The target is a VapC toxin family PIN domain ribonuclease from unclassified Bacteroidota.

Target sequence: MTYGFDTGFFYRLLDNPDAEAHVREIWAEVLHGTATGVLSFLVCFELYRHGLRGSLPREQTETLVADLPKACRVTPVSSLARCERTARLAHGNGLSMADAFILEAALDHRAERIYTTDADMQRYEGDDLEIVLL

Starting minibinder sequence: SELIEELVIELAKIYLNGSPEEQSEKVSEVLKKMEERGMPKEMSIGIPVIVFIVLDEFEDSDDDEDPEEEVKEMAEIFKKFLRWFNQ

The two are predicted to dock like this:
């Protein structure tokens, strides 16, 4: 299984030491290699920024972000073609550009699911990818 | 590097003060500078996109924070990730 993640997934994982067991179980699947995790580089950027601003525990957040390229496939914002696809996804589904980059990264890697805390992501209605709201 | 910081500052200024045409011209200029310096494409295209996303979100926020602090923060983050893309 291949899972896409937004920033909110990791925010829940880091911010609450009593995070719901299913959030920890999903992440454990990725860490144990039974699932493949996919991220946009934007997620890494936003997480690091939350750590710097104090919204998340800084040291734990920086450690996680440093480990993400090893644990997951991190998709850069890397070409005009990807930006064009992202813009079409944003416009066609009424998503922010940030959400559209996350969606584009998951679709490009043929993720089966995106785990998100953002209900706006559910505006994507394609059959190729399930949006799982946490 | 000082190059990343200068480019982020230039992009932030044109986002805040420039017309869409001026913004487009500045982005093209910045992309050319990064290419000339051998910047990985992942960083060169990502920098203008992320700077504009972050500043757009900042303008929609109720936070009292100084946009100059935002610019410095972004530059530090990009410097951190530059080595990542060079691996």
């Amino acid at each position: 299984m291949t899972y896409g993640f937004d920033t909110g997934f990791f925010y829940r994982l880091l911010d609450n030491p009593d995070a719901e067991a299913h959030v920890r179980e999903i992440w454990a699947e990725v860490l144990h290699g039974t699932a493949t995790g996919v991220l946009s580089f934007l997620v890494c950027f936003e997480l690091y920024r939350h750590g710097l601003r104090g919204s998340l525990p800084r040291e734990q957040t920086e450690t996680l972000v440093a480990d993400l390229p090893k644990a997951c496939r991190v998709t850069p914002v890397s070409s005009l073609a990807r930006c064009e696809r992202t813009a079409r996804l944003a416009h066609g589904n009424g998503l922010s550009m940030a959400d559209a980059f996350i969606l584009e990264a998951a679709l490009d890697h043929r993720a089966e699911r995106i785990y998100t805390t953002d209900a706006d992501m559910q505006r994507y209605e394609g059959d190729d990818l399930e949006i799982v709201l946490l | 590097s000082e190059l990343i910081e200068e480019l982020v500052i230039e992009l932030a200024k044109i986002y805040l003060n420039g017309s869409p045409e001026e913004q487009s011209e500045k982005v093209s200029e910045v992309l050319k500078k990064m290419e000339e310096r051998g910047m990985p494409k992942e960083m060169s295209i990502g920098i203008p996109v992320i700077v504009f996303i972050v500043l757009d979100e900042f303008e929609d926020s109720d936070d009292d924070e100084d946009p100059e602090e935002e610019v410095k923060e972004m530059a530090e983050i990009f410097k951190k990730f530059l080595r990542w893309f060079n691996q």

All structures and binding effects below are predicted by computation, and none is measured.

## Mutant 1

Binder edits E73->W, F78->W | predicted affinity flag: DOWN.

In the starting binder's helix 4, E73 forms salt bridges with target R49 and R53, and F78 rests against target F45. The mutant cannot be placed reliably on the target, so contacts cannot explain the drop. The starting design remains the running best.

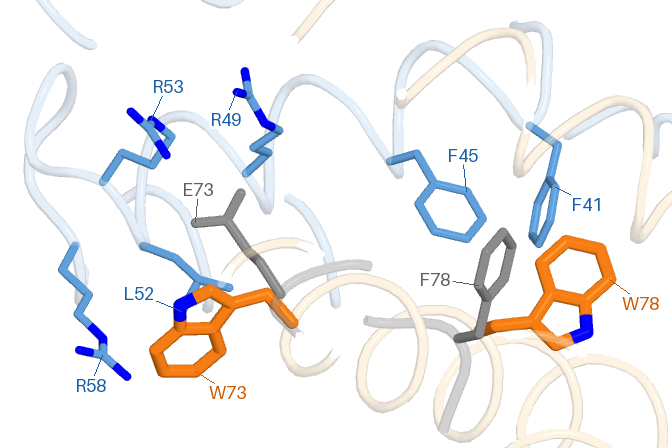
Binder edits E73->W and F78->W near target F41, F45, R49 and R53, with old side chains gray, new ones orange and target residues blue. These views use one predicted model apiece and draw its polar contacts as dashes; the text goes by what most predictions agree on, which may be fewer bonds.

## Mutant 2

Engineered into the running best, I45->F tightens predicted binding.

Binder I45, in helix 3, lies against target loop residues S78 and S79. The phenylalanine keeps both and reaches target V77 and C83. The broader coverage of the ring apparently outweighs a lost backbone hydrogen bond between binder G46 and target V77. The edit is carried forward.

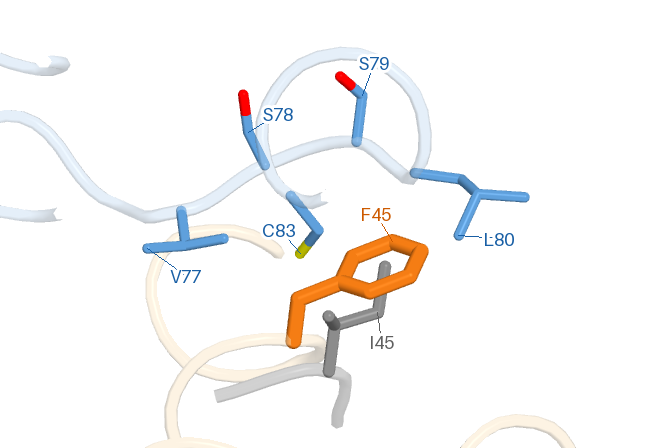
Binder I45->F with target V77, S78, S79, L80 and C83.

## Mutant 3

For the P48->A, F81->L variant, predicted affinity improves.

Binder position 48, in helix 3, makes no lasting target contact in either form. In helix 4, L81 keeps target F41, C44, F45 and Y48 but gives up V65. Nearby, binder F78 gains target F41 and binder F85 gains target C44, though binder E57 loses a salt bridge to target R49. The smaller leucine may let its neighbours settle closer, but neither edit is isolated. Both are kept.

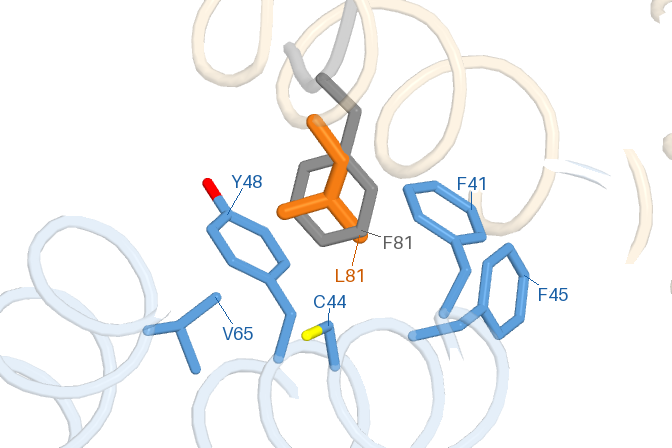
Binder F81->L with target F41, C44, F45, Y48 and V65.

## Mutant 4

Edits G46->Q, E73->F, W84->I | predicted affinity flag: FLAT.

Where glycine only grazes the target, binder Q46 meets target F41, V77 and S78 and hydrogen-bonds to the V77 backbone. Binder F73 gives up the salt bridges and lies against target L52 and R53. Binder I84 keeps target A66 but loses Y48 and V65. Gains and losses may cancel, and no edit is kept.

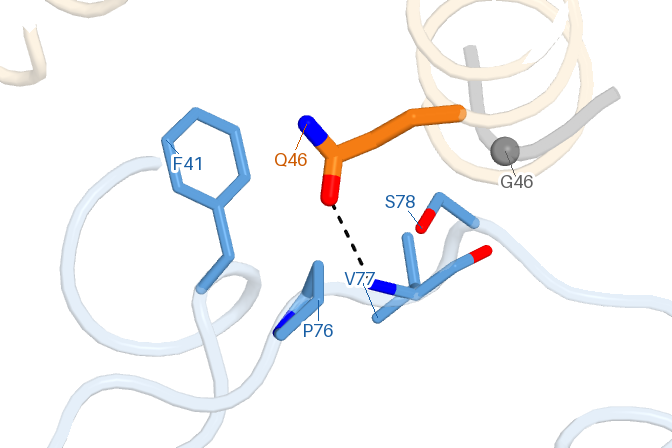
Binder G46->Q with target F41, P76, V77 and S78.

## Mutant 5

Introduced into the running best, G46->S strengthens modelled binding.

The helix 3 glycine only brushes target V77 and S78. Serine sits against V77 and hydrogen-bonds to its backbone, probably satisfying a polar group on the loop with little added bulk. Binder D42's position, still E42 here, gains target P76, and binder E57 replaces E73 in pairing with target R49. S46 is carried forward.

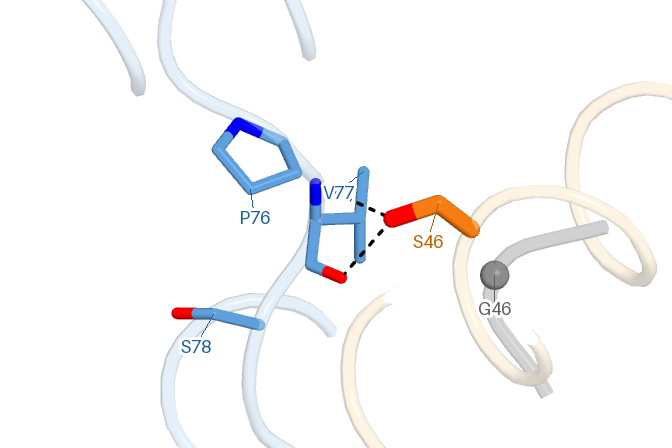
Binder G46->S with target P76, V77 and S78.

## Mutant 6

For the S46->G, E70->P, M74->F variant, computed affinity declines sharply.

Binder G46 loses the hydrogen bond to target V77, and binder P70 loses the salt bridges to target R49 and R53. Binder F74 keeps target F45 and adds R49. Undoing the serine likely hurts, and proline may distort helix 4, but their shares are unresolved. The running best stands.

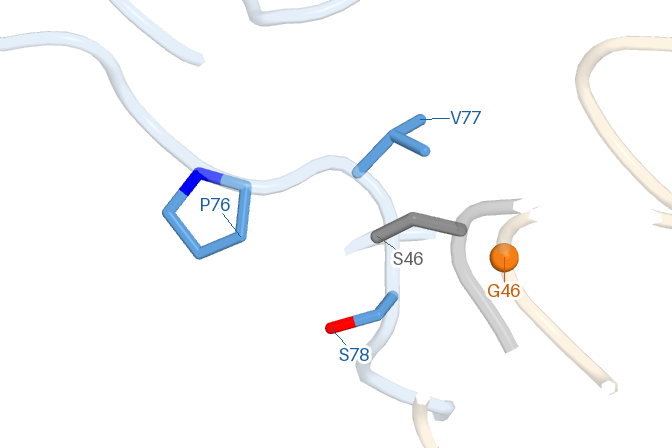
Binder S46->G with target P76, V77 and S78.

## Mutant 7

Edits E42->D, I53->L, P67->V | predicted affinity flag: UP.

In helix 3, binder I53 touches only target F101, whereas leucine also reaches target L42 and M97. Binder D42 keeps target P76, and binder position 67 stays off the interface. Binder V54 and E73 both gain target R49. Leucine branches farther from the backbone and may fit this hydrophobic patch better, though it is not tested alone. All three edits are carried forward.

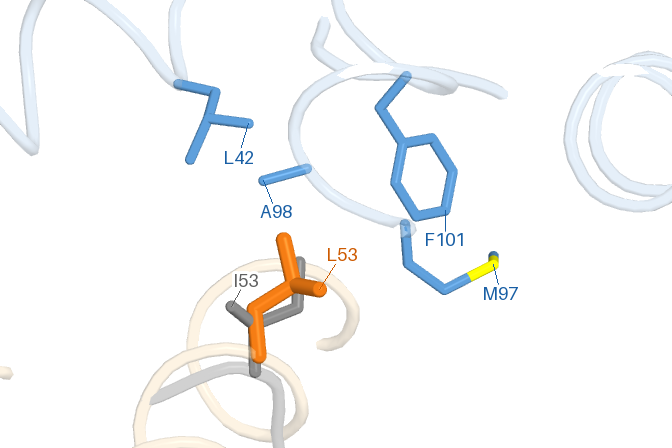
Binder I53->L with target L42, M97, A98 and F101.

## Mutant 8

Built into the running best, E65->D and W84->I preserve predicted binding.

Binder position 65 is in a loop and has no stable target contact with either acid. Binder W84 spans target Y48, E62, V65 and A66, while isoleucine reaches only A66, so the wider footprint seems to add little. Neither edit is kept.

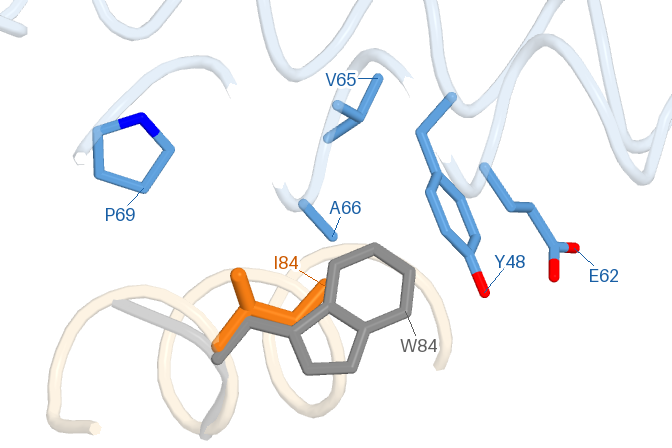
Binder W84->I with target Y48, E62, V65, A66 and P69.

## Mutant 9

For the L7->F, S28->L, E29->K variant, predicted affinity holds steady.

These positions lie in binder helices 1 and 2, and none of the original residues engages the target. Afterwards, binder L28 merely skims target L80, consistent with an almost unchanged interface. The running best stays as it is.

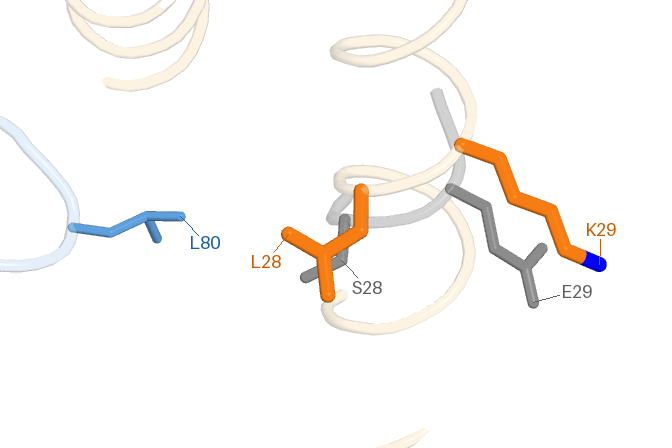
Binder S28->L and E29->K with target L80.

## Mutant 10

Edits E70->L, W84->I | predicted affinity flag: FLAT.

Binder L70 replaces salt bridges to target R49 and R53 with glancing contact, and binder I84 again holds only target A66. The charge at 70 appears dispensable here, perhaps because binder E57 and E73 still pair with the arginines. Neither edit is kept.

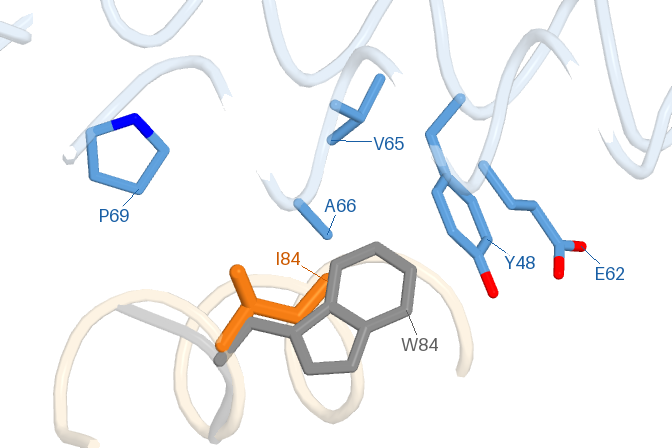
Binder W84->I beside target Y48, E62, V65 and A66.

## Mutant 11

Engineered into the running best, L53->K greatly loosens predicted binding.

Binder L53 nestles among target L42, M97 and F101. Lysine keeps L42, touches target A98 and forms a salt bridge with target E46, but leaves M97 and F101. The new ion pair apparently cannot repay the lost packing and the cost of bringing a charge into a hydrophobic patch. L53 stays.

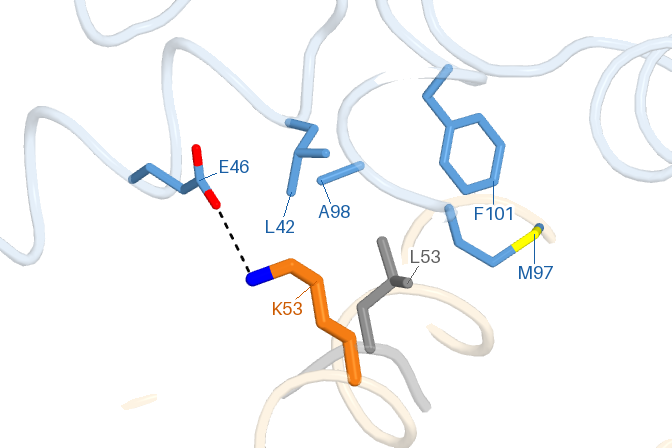
Binder L53->K with target L42, E46, M97, A98 and F101.

## Mutant 12

For the S46->I, M74->I, F78->I variant, modelled affinity falls steeply.

Binder I46 loses the hydrogen bond to target V77 and touches target F101 instead. Binder I74 and I78 keep target F45, but I78 loses target F41. The binder's own F45 also slips off target S78 and L80. Disturbed packing along the target loop is plausible, though no single edit can be blamed. None is kept.

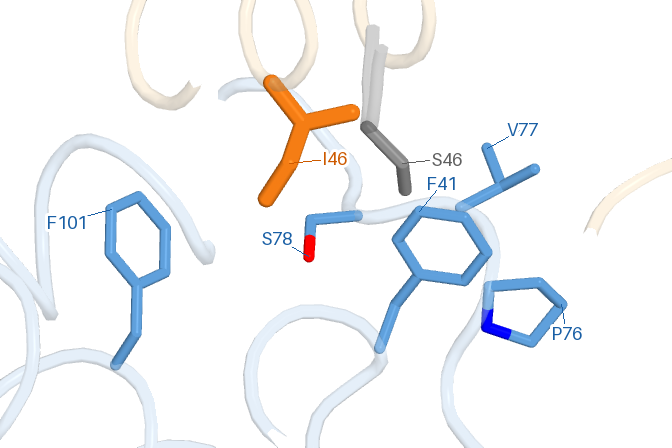
Binder S46->I with target F41, P76, V77, S78 and F101.

## Mutant 13

Edit W84->I | predicted affinity flag: FLAT.

On its own, this edit near the end of helix 4 gives up target Y48, E62 and V65 and retains A66. That supports the inference that the tryptophan's extra contacts contribute little. With nothing gained, the running best keeps W84.

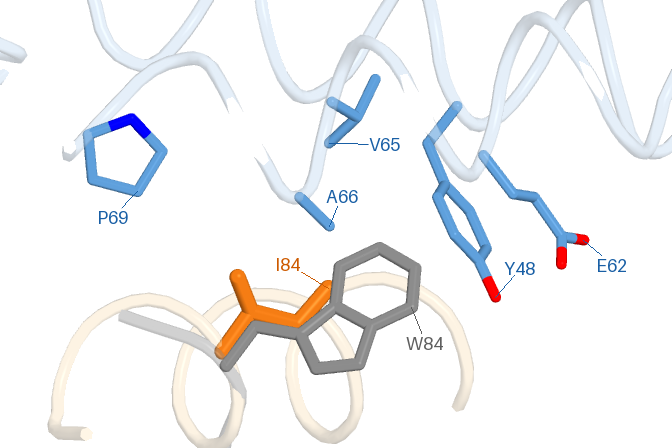
Binder W84->I near target Y48, E62, V65 and A66.

## Mutant 14

Placed in the running best, S28->L weakens computed binding.

Neither side chain at this helix 2 position holds a target contact. Elsewhere, binder S46 and I50 lose packing against target V77, and binder F45 trades target L80 for V77. The effect may be indirect, and the contacts do not explain why the same edit is tolerated alongside L7->F and E29->K. S28 stays.

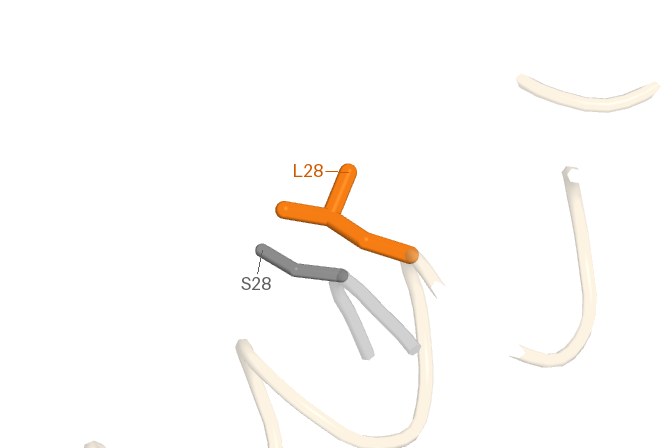
Binder S28->L, with no target residue near enough to draw.

## Mutant 15

For the M43->L variant, predicted affinity is about level.

Binder M43, in helix 3, touches target F41, and leucine does not. Binder L53 also loses target M97. Several other binder residues cover F41, which may make the methionine's contact redundant. The edit is not carried forward.

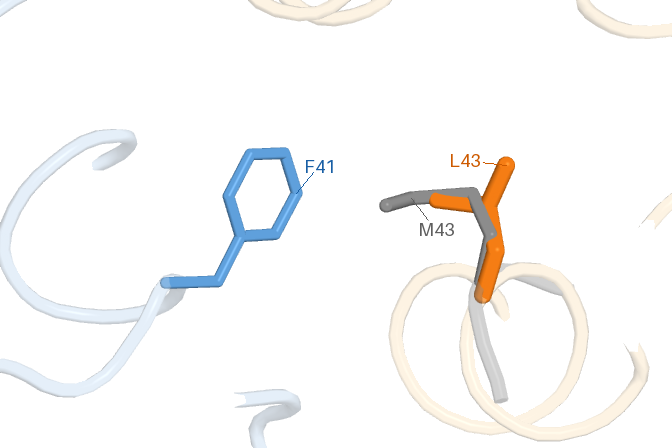
Binder M43->L with target F41.

## Mutant 16

Edits S46->M, L81->K | predicted affinity flag: DOWN, by a large margin.

Binder M46 lies against target F41, P76 and V77 but lacks the serine's hydrogen bond. Binder K81 keeps target Y48 and loses target F41 and F45. Either the missing bond or a charge beside these aromatic rings could be costly. Both edits are dropped.

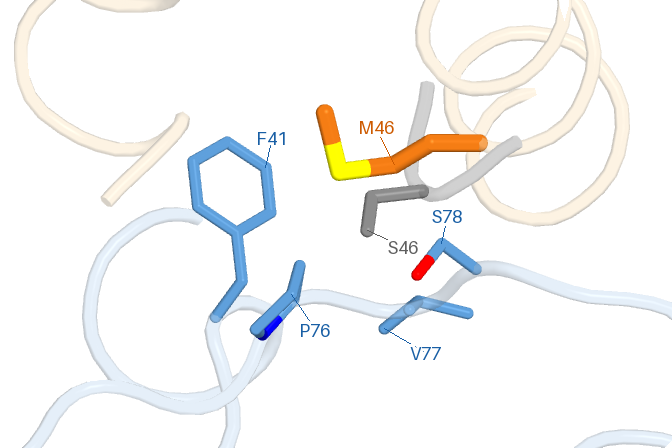
Binder S46->M with target F41, P76, V77 and S78.

## Mutant 17

Added to the running best, I50->T and W84->I loosen predicted binding.

Binder I50, in helix 3, bridges target F41, L42, F45 and V77, and the smaller, polar threonine retains only F45. Binder I84 touches target A66 and P69 in place of the tryptophan's wider patch. Since W84->I alone is neutral, lost hydrophobic packing at 50 is the likely cause. Neither edit is kept.

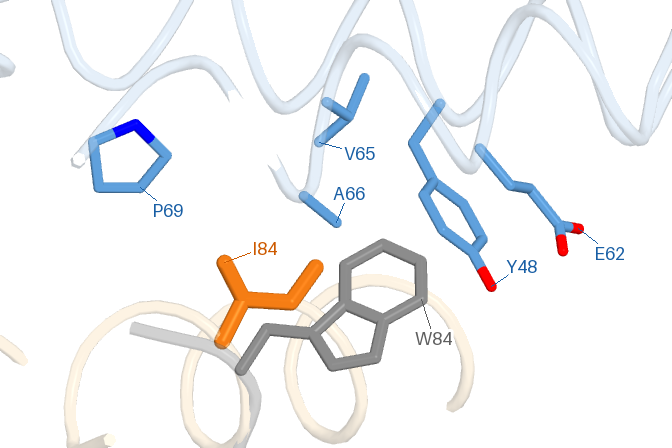
Binder W84->I among target Y48, E62, V65, A66 and P69.

## Mutant 18

For the L81->Y variant, expected affinity declines sharply.

Binder L81 fits against target F41, F45 and Y48, whereas tyrosine leaves them all and touches target V65. Binder F85 also loses target C44. The starting phenylalanine does reach this patch, so the polar hydroxyl, on top of the ring's bulk, may be what fails to fit. L81 stays.

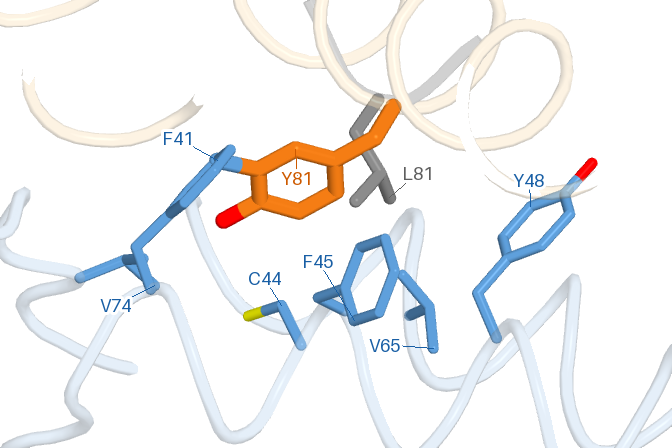
Binder L81->Y with target F41, C44, F45, Y48 and V65.

## Mutant 19

Edits E57->I, L82->E, F85->W | predicted affinity flag: DOWN, by a large margin.

Binder I57 loses the salt bridge to target R49, and binder E82 loses target F41. Binder W85 keeps F41 but leaves target C44, P69 and V74. A new salt bridge from binder E76 to target R58 does not compensate. The end of helix 4 probably fits less well, but the edits cannot be separated. None is kept.

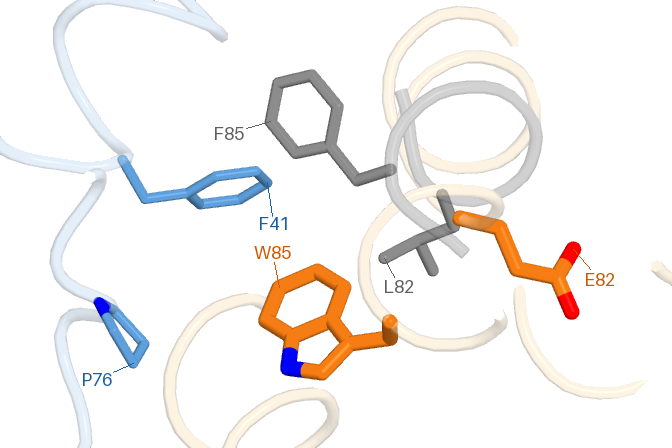
Binder F85->W and L82->E with target F41 and P76, the old binder overlaid on the new pose.

## Final design

The overall best is mutant 7, which carries I45->F, P48->A, F81->L, G46->S, E42->D, I53->L and P67->V. It is predicted to bind far better than the start, with a confidently modelled interface.

Final sequence: SELIEELVIELAKIYLNGSPEEQSEKVSEVLKKMEERGMPKDMSFSIAVIVFLVLDEFEDSDDDEDVEEEVKEMAEIFKKLLRWFNQ

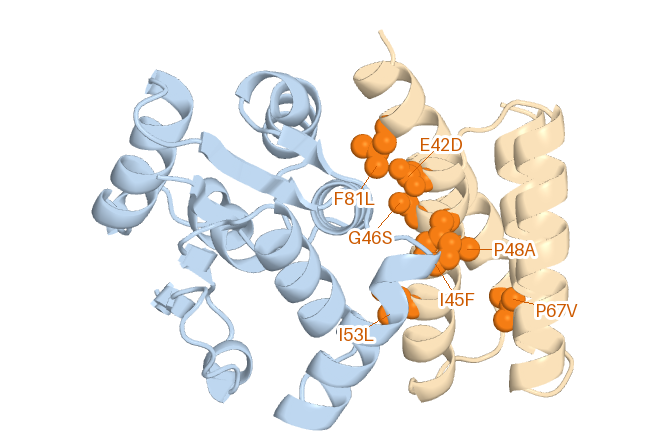
The final complex, with the target pale blue, the binder pale orange and side chains that differ from the start as orange spheres.

## What the target wants

The predictions favor a hydrophobic face on binder helices 3 and 4 that covers target F41, F45 and Y48, built from binder I50, M74, I77, F78, L81 and F85. Along the target loop at V77 to S79, single edits support phenylalanine at binder 45 and a small hydrogen-bonding serine at binder 46. Leucine is favored at binder 53, against target L42, M97 and F101, and at binder 81, although both arrive with other edits.

Binder E57, E70 and E73 complement target R49 and R53, though not every salt bridge appears necessary. Binder 43 tolerates leucine, and binder 84 tolerates isoleucine.

The predictions argue most directly against lysine at binder 53 and tyrosine at binder 81, and probably against threonine at binder 50, each of which brings a polar group to a hydrophobic site. Isoleucine or methionine at binder 46 and proline at binder 70 are suspect, but appear only in combinations. Even a position off the interface needs care, since leucine at binder 28 on its own lowers predicted affinity.